The target was a DUF4160 domain-containing protein from Vibrionales.

Target sequence: MFAIHREYELKNQQDCHAHIQVNPTGNLEFEILESHEHHNTDFSHLSFEFEEGNIKVLGQDQDGKHCDWQLLLAEKDAKELNHLVVLATEQYETLMRDLF

Starting minibinder sequence: HLKFSKKQEKIIEKRFKKQLEKILDEYEKLYENDPEEVENNPELTYDIMKMARDIYKLILEKEAAKQ

Predicted starting complex, target first:
Amino acid sequence: MFAIHREYELKNQQDCHAHIQVNPTGNLEFEILESHEHHNTDFSHLSFEFEEGNIKVLGQDQDGKHCDWQLLLAEKDAKELNHLVVLATEQYETLMRDLF
Amino acid sequence: HLKFSKKQEKIIEKRFKKQLEKILDEYEKLYENDPEEVENNPELTYDIMKMARDIYKLILEKEAAKQ
């Protein structure tokens, strides 16, 4: 499995888009196309909140103690991203088993 | 800076080569199934190179952890 790229519209900012890259090496990267803000977060520091009317993807900092960023997405997009992260996590675990 | 013995360097090289062969096999399958998709996707080359570098780093970390 290679990296998967998606572009999602942000729900909290008009005409803003995230280019998201899901890596089988265990991390998610994204850039906000309009601002060039960039983040890289390990899968173990991601969480998804599927609250009606407020669908969020959250990234923790390296220590896992503080929220580093959040993305507000359409439910369809957040569900797709969650599925992609689950698949990539399985590939990452297989890779790590083969390396260690 | 990490320093490895010649024996460790051989182990690192062998493991990395094995993982590169897996990456290339997957790429060949993708190309055989959809050559136009591969040829029209310049990001794929960069993704492969990044994946290889990240895997190499993971191998180095594993060998360093044995000491």
């Amino acid at each position: 499995m290679f990296a998967i790229h998606r572009e999602y519209e942000l729900k909290n900012q008009q005409d803003c888009h995230a280019h998201i890259q899901v890596n089988p090496t265990g991390n998610l990267e994204f850039e906000i196309l309009e601002s060039h803000e960039h983040h890289n977060t390990d899968f173990s520091h991601l969480s998804f909140e599927f609250e009606e009317g407020n669908i969020k993807v959250l990234g923790q900092d390296q220590d896992g103690k503080h929220c580093d960023w959040q993305l507000l997405l359409a439910e369809k997009d957040a569900k797709e991203l969650n599925h992609l992260v689950v698949l990539a996590t399985e590939q990452y675990e297989t890779l790590m088993r083969d390396l260690f | 800076h990490l320093k490895f013995s010649k024996k460790q360097e051989k182990i690192i090289e062998k493991r990395f080569k094995k993982q590169l062969e897996k990456i290339l096999d997957e790429y060949e399958k993708l190309y055989e199934n959809d050559p136009e998709e591969v040829e029209n996707n310049p990001e794929l080359t960069y993704d492969i190179m990044k994946m290889a570098r990240d895997i190499y780093k993971l191998i180095l970390e594993k060998e360093a952890a044995k000491q």

No experimental measurements were used, and all structures and binding effects below are computational predictions.

## Variant 1: K22N/D54L

The K22N/D54L variant was predicted to bind far worse than the starting design, which served as the initial reference. In that design, binder K22 in helix 1 formed a salt bridge with target D98, and binder D54 in helix 3 lay against target T25. The variant could not be placed reliably on the target. Asparagine cannot form a salt bridge, but the effect of that loss could not be separated from that of D54L.

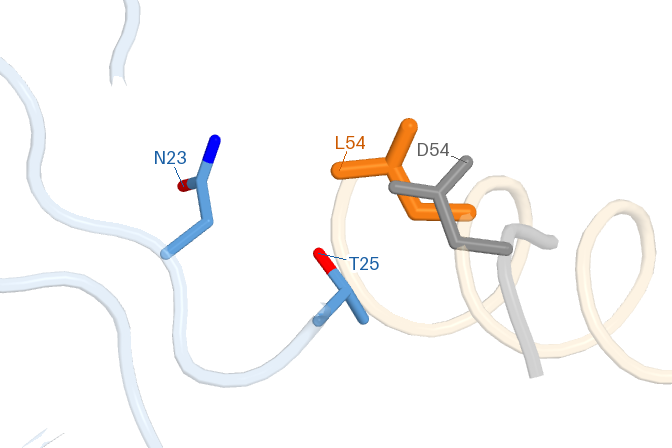
D54L near target N23 and T25, with the old side chain gray, the new one orange and target residues blue. Here and below, any dashes link polar atoms that lie close in one sampled model; only those that persist from model to model count as bonds in the text.

## Variant 2: D47E

Under D47E, the modelled interface became much weaker. Binder D47, in helix 3, had rested against target A3 and H5 and hydrogen-bonded to H5, whereas the variant had no well-defined binding mode. Glutamate keeps the charge but adds a methylene group, suggesting that side-chain length mattered here.

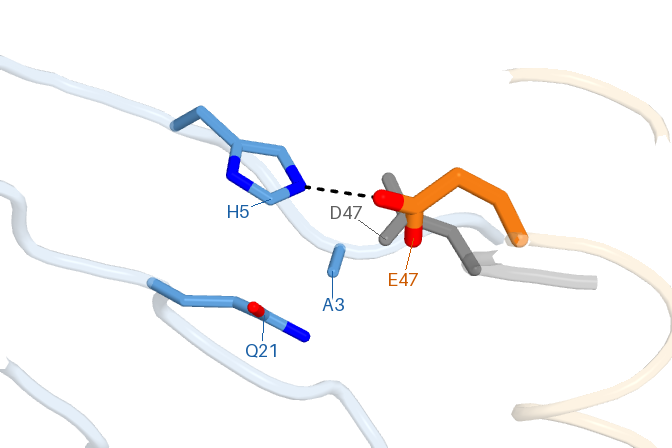
D47E with target A3, H5 and Q21.

## Variant 3: E26K/I59L

Introducing E26K/I59L gave a steep decline in predicted binding. Binder E26 in helix 1 had hydrogen-bonded to the backbone of target M1 and touched M1 and F2, while binder I59 in helix 3 had contacted target L99. No dependable complex emerged. The charge reversal, the altered branching at position 59, or both could have been responsible.

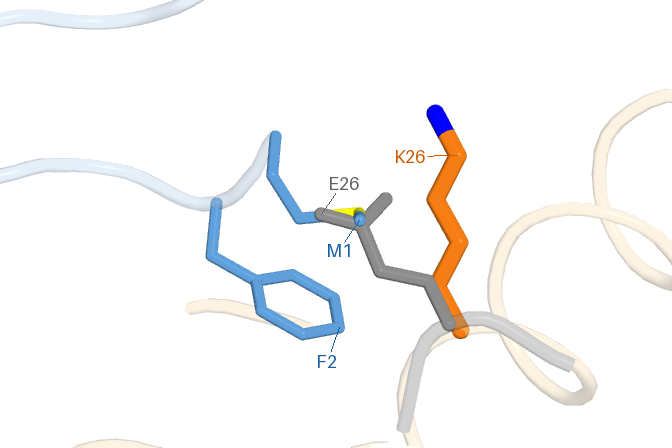
E26K beside target M1 and F2.

## Variant 4: K62V

The binder was changed by K62V, and the computed outcome was a large loss of binding. From helix 3, binder K62 had reached target L99 and F100 and hydrogen-bonded to the L99 backbone. The variant's placement was uncertain. Valine, short and without a side-chain donor, probably could not replace the reach of lysine.

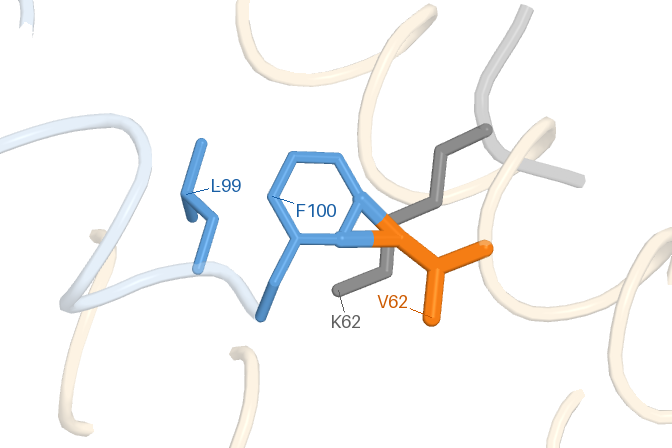
K62V beside target L99 and F100.

## Variant 5: E26K/Y27K

Against the reference, E26K/Y27K lost on predicted affinity. In helix 1, binder K26 still touched target F2 but lacked the contacts that glutamate had made with M1, including the hydrogen bond. Binder K27 only grazed F2, against which tyrosine had packed, and binder L58 lost contact with target M96. Two positive charges probably suited this largely nonpolar patch poorly, although neither substitution was tested alone.

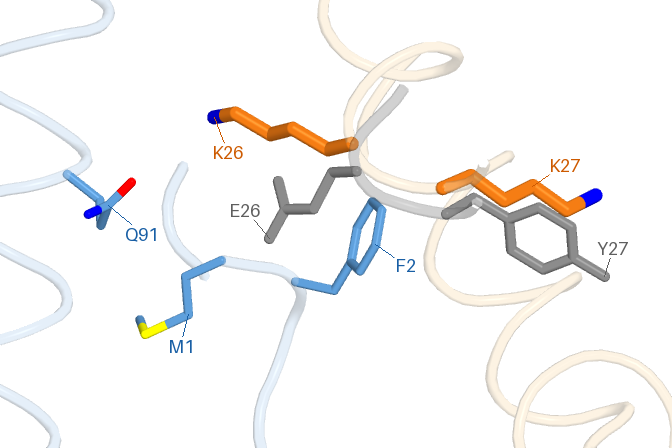
E26K/Y27K with target M1, F2 and Q91.

## Variant 6: D47Q

D47Q greatly loosened the binder's predicted grip. The contacts of binder D47 with target A3 and H5 gave way to a complex with no reliable geometry. Glutamine and glutamate differ in charge but share the extra methylene, so their similar outcomes pointed to a need for the shorter aspartate.

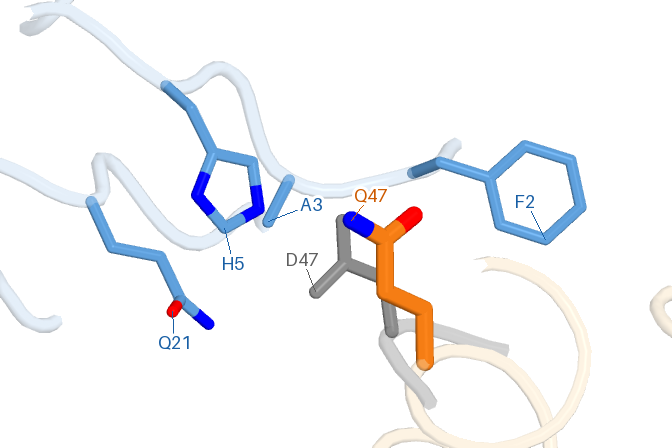
D47Q with target F2, A3, H5 and Q21.

## Variant 7: L30I/I55M

The L30I/I55M variant was expected to bind far worse. Binder L30 in helix 1 had contacted target F2, and binder I55 in helix 3 had contacted target L95. The variant yielded no trustworthy pose. Both substitutions preserved hydrophobicity, which suggested that shape mattered at one or both sites.

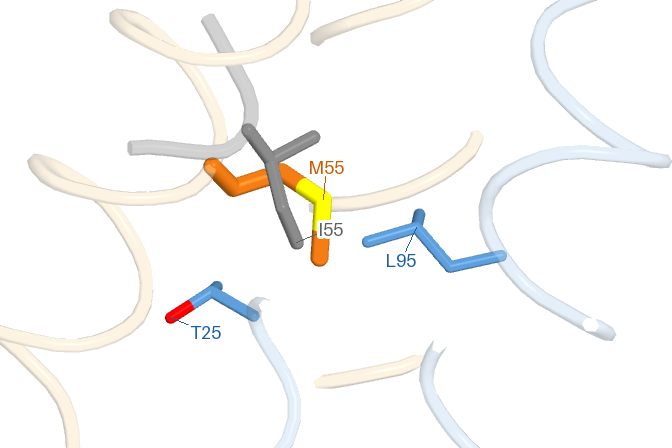
I55M near target T25 and L95.

## Variant 8: T45P

Under T45P, the predicted interface became stronger, and this variant became the reference. Neither threonine nor proline at binder position 45 touched the target consistently, so contacts did not explain the gain. Proline can be accommodated near the start of a helix, and here it may have steadied the beginning of helix 3.

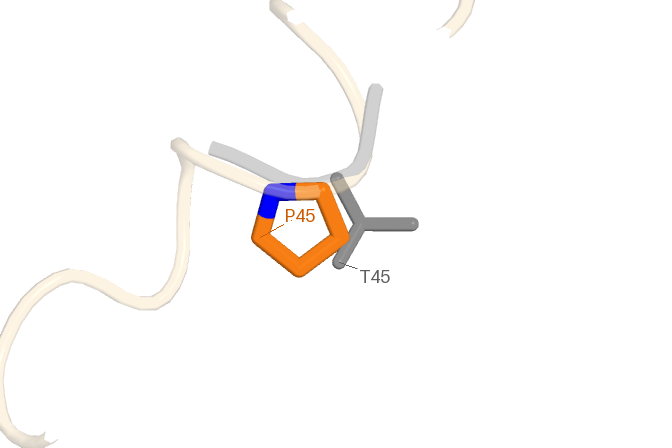
T45P, with no target residue close enough to be drawn.

## Variant 9: M51E

Introducing M51E into the T45P reference brought a sharp decline in computed binding. Binder M51, in helix 3, had lain against target F2 and P24, and the variant found no convincing placement. Exchanging a flexible nonpolar side chain for a carboxylate may have been costly in this background, which also carried nearby negative charges at binder E43 and D47.

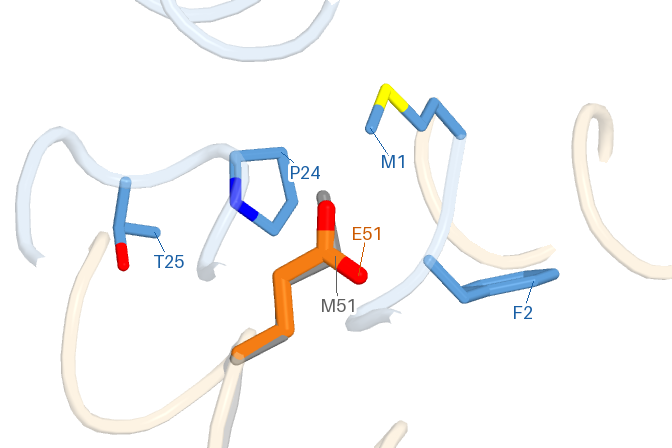
M51E laid onto the earlier design's pose, with target M1, F2, P24 and T25.

## Variant 10: E43G

With E43G, the outcome for predicted binding was essentially no change, and the reference was retained. Binder E43, early in helix 3, had touched and hydrogen-bonded to target H5, whereas glycine made no persistent contact. That interaction therefore appeared dispensable.

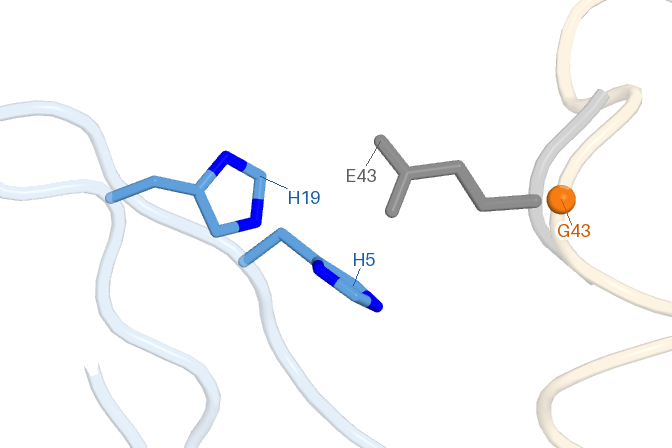
E43G near target H5 and H19.

## Variant 11: Q19Y

Against the reference, Q19Y won on predicted affinity and was carried forward with T45P. Binder Q19, in helix 1, had hydrogen-bonded to target D98 and touched L99; tyrosine instead packed against target L95. Binder R15 gained contact with target F100, and binder K18 met target L99 and hydrogen-bonded to the D98 backbone, while binder D54 left target T25. The aromatic ring probably suited the nonpolar face of the target's last helix and helped seat helix 1 against it.

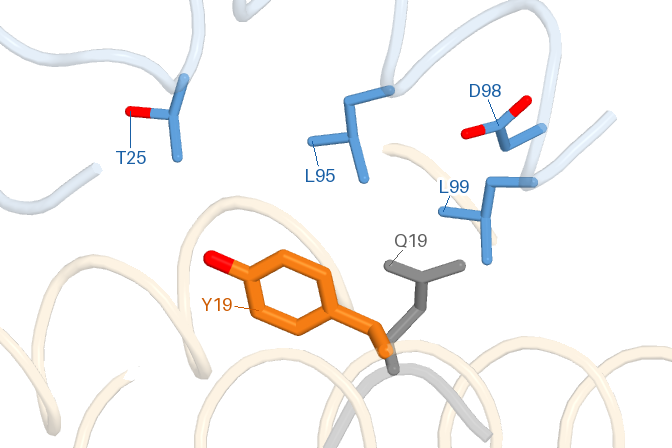
Q19Y with target T25, L95, D98 and L99.

## Variant 12: K18E/M51K

K18E/M51K loosened the modelled grip severely, and no credible pose remained. Binder K18 had engaged target L99 and the D98 backbone, and binder M51 had contacted target F2, P24 and T25. Glutamate at 18 might have been repelled by target D98, and lysine at 51 brought charge to a largely nonpolar site, but their separate effects were unresolved.

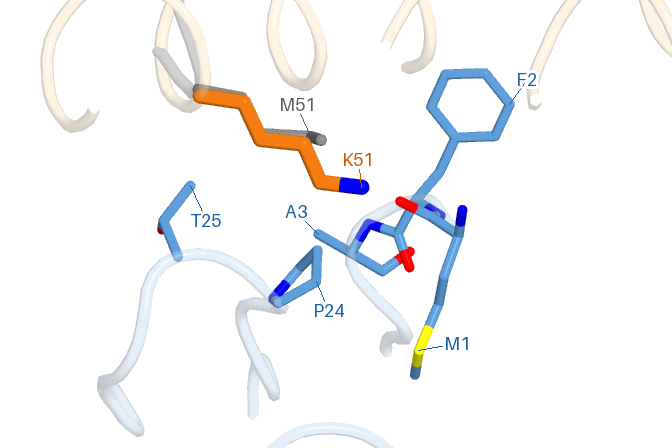
M51K laid onto the earlier design's pose, with target M1, F2, A3, P24 and T25.

## Variant 13: I23F/D47E

The I23F/D47E variant was predicted to bind far worse. Binder F23, in helix 1, contacted target F2 as isoleucine had. Binder E47 kept the hydrogen bond to target H5 but no longer packed against A3 or H5. Binder Y19 moved from target L95 to M1 and L99, and binder K22 gained packing with target D98, while binder E26 and E43 lost their contacts with target F2 and H5, respectively. Since D47E had been damaging alone, it was the likelier cause.

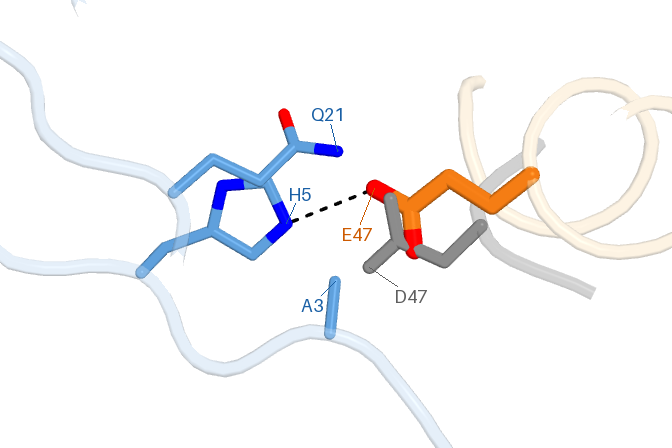
D47E with target A3, H5 and Q21.

## Variant 14: E43Q/M51E

Under E43Q/M51E, the computed interface became stronger, and this variant became the reference. Binder Q43 preserved the contact with target H5, while binder E51 touched target P24 but not F2 or T25. Binder Y19, K22 and Y27 gained packing against target L99, D98 and F2, respectively, and binder I55 and I59 lost theirs with target L95 and L99.

M51E alone had been strongly unfavorable, so its effect evidently depended on context. Neutralizing position 43 may have offset the new charge, but Q19Y had also been added since variant 9, and the contacts did not settle the explanation.

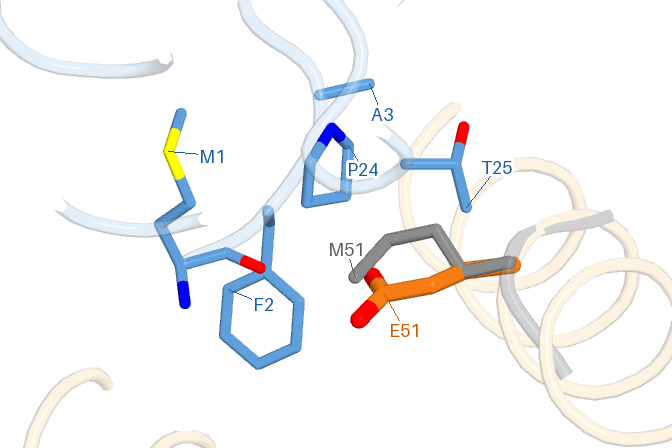
M51E with target M1, F2, A3, P24 and T25.

## Variant 15: K57I

Introducing K57I produced no appreciable shift in predicted binding, and it was not kept. Binder position 57, in helix 3, made no lasting target contact with either side chain, so the added hydrophobicity had no apparent partner. Binder Y27 lost contact with target F2 at no evident cost.

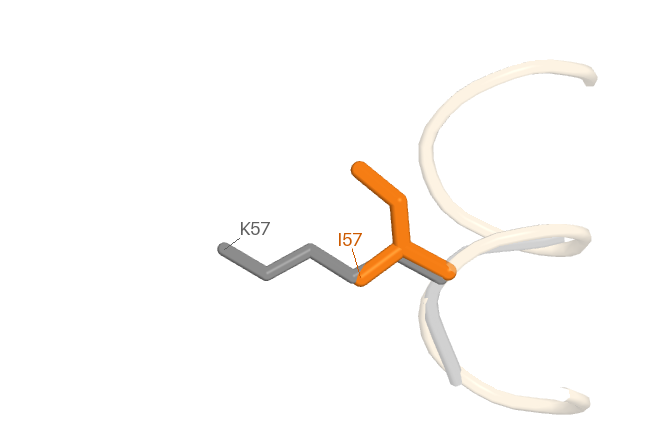
K57I, with no target residue within drawing range.

## Variant 16: I11V

The I11V substitution left computed binding about the same, and the reference stood. Binder position 11, in helix 1, lacked a stable target contact before and after, consistent with the small effect of removing one carbon.

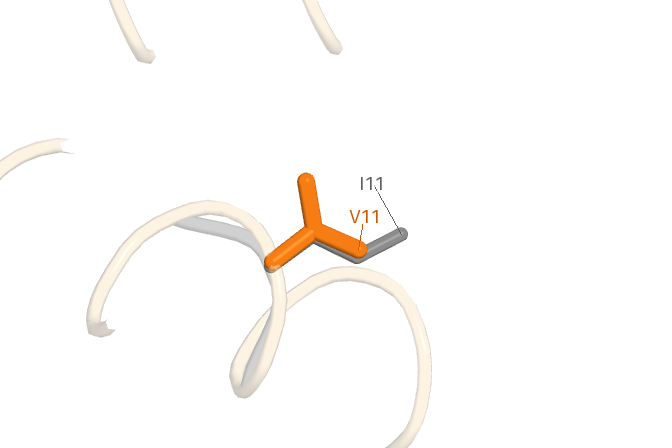
I11V, with no target residue near enough to show.

## Variant 17: K18L/I23F

Against the reference, K18L/I23F roughly tied on predicted affinity and was not adopted. Binder L18 kept the contact with target L99 but lost the hydrogen bond to the D98 backbone, and binder F23 still touched target F2. Unless the two effects cancelled, that bond was dispensable and phenylalanine was tolerated, further implicating D47E in variant 13.

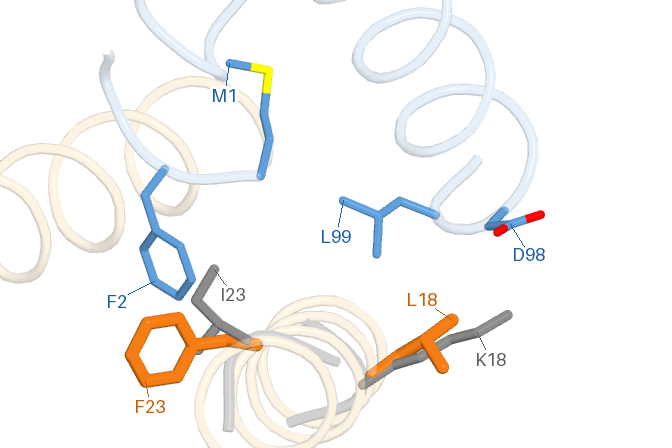
K18L/I23F with target M1, F2, D98 and L99.

## The final design

The best design was variant 14, carrying Q19Y/E43Q/T45P/M51E. It was predicted to bind far better than the starting design, with a confidently modelled interface.

Final sequence: HLKFSKKQEKIIEKRFKKYLEKILDEYEKLYENDPEEVENNPQLPYDIMKEARDIYKLILEKEAAKQ

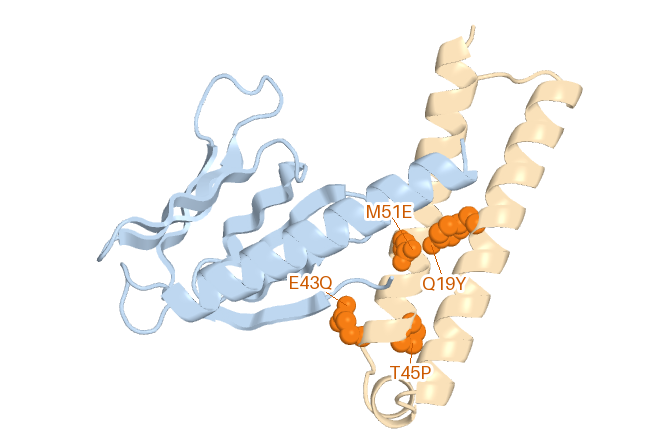
The final complex, with the target pale blue, the binder pale orange and side chains that differ from the start as orange spheres.

The predictions favored enclosing target F2 with the hydrophobic binder residues I23, Y27, L30, L44 and I48, with E26 alongside to hydrogen-bond to the target M1 backbone. At the target's strands, they favored the short aspartate at binder position 47, against A3 and H5, and retained binder K50 opposite target E29.

At the target's C-terminal end, the preferred binder placed aromatic Y19 against L99, K22 in a salt bridge with D98, and L58 against M96. The long side chains of binder R15, K18 and K62, together with I59, covered target D98 to F100. Proline was favored at binder position 45, whereas glutamate at 51, against target P24, was favored only in the presence of Q43 and Y19. Positions 11, 43 and 57 tolerated the changes tried.

The predictions argued against lengthening D47, shortening K62 to valine or placing lysines at both 26 and 27. They also disfavored the pairs K22N/D54L, E26K/I59L, L30I/I55M and K18E/M51K, showing that even conservative hydrophobic exchanges at this interface called for caution.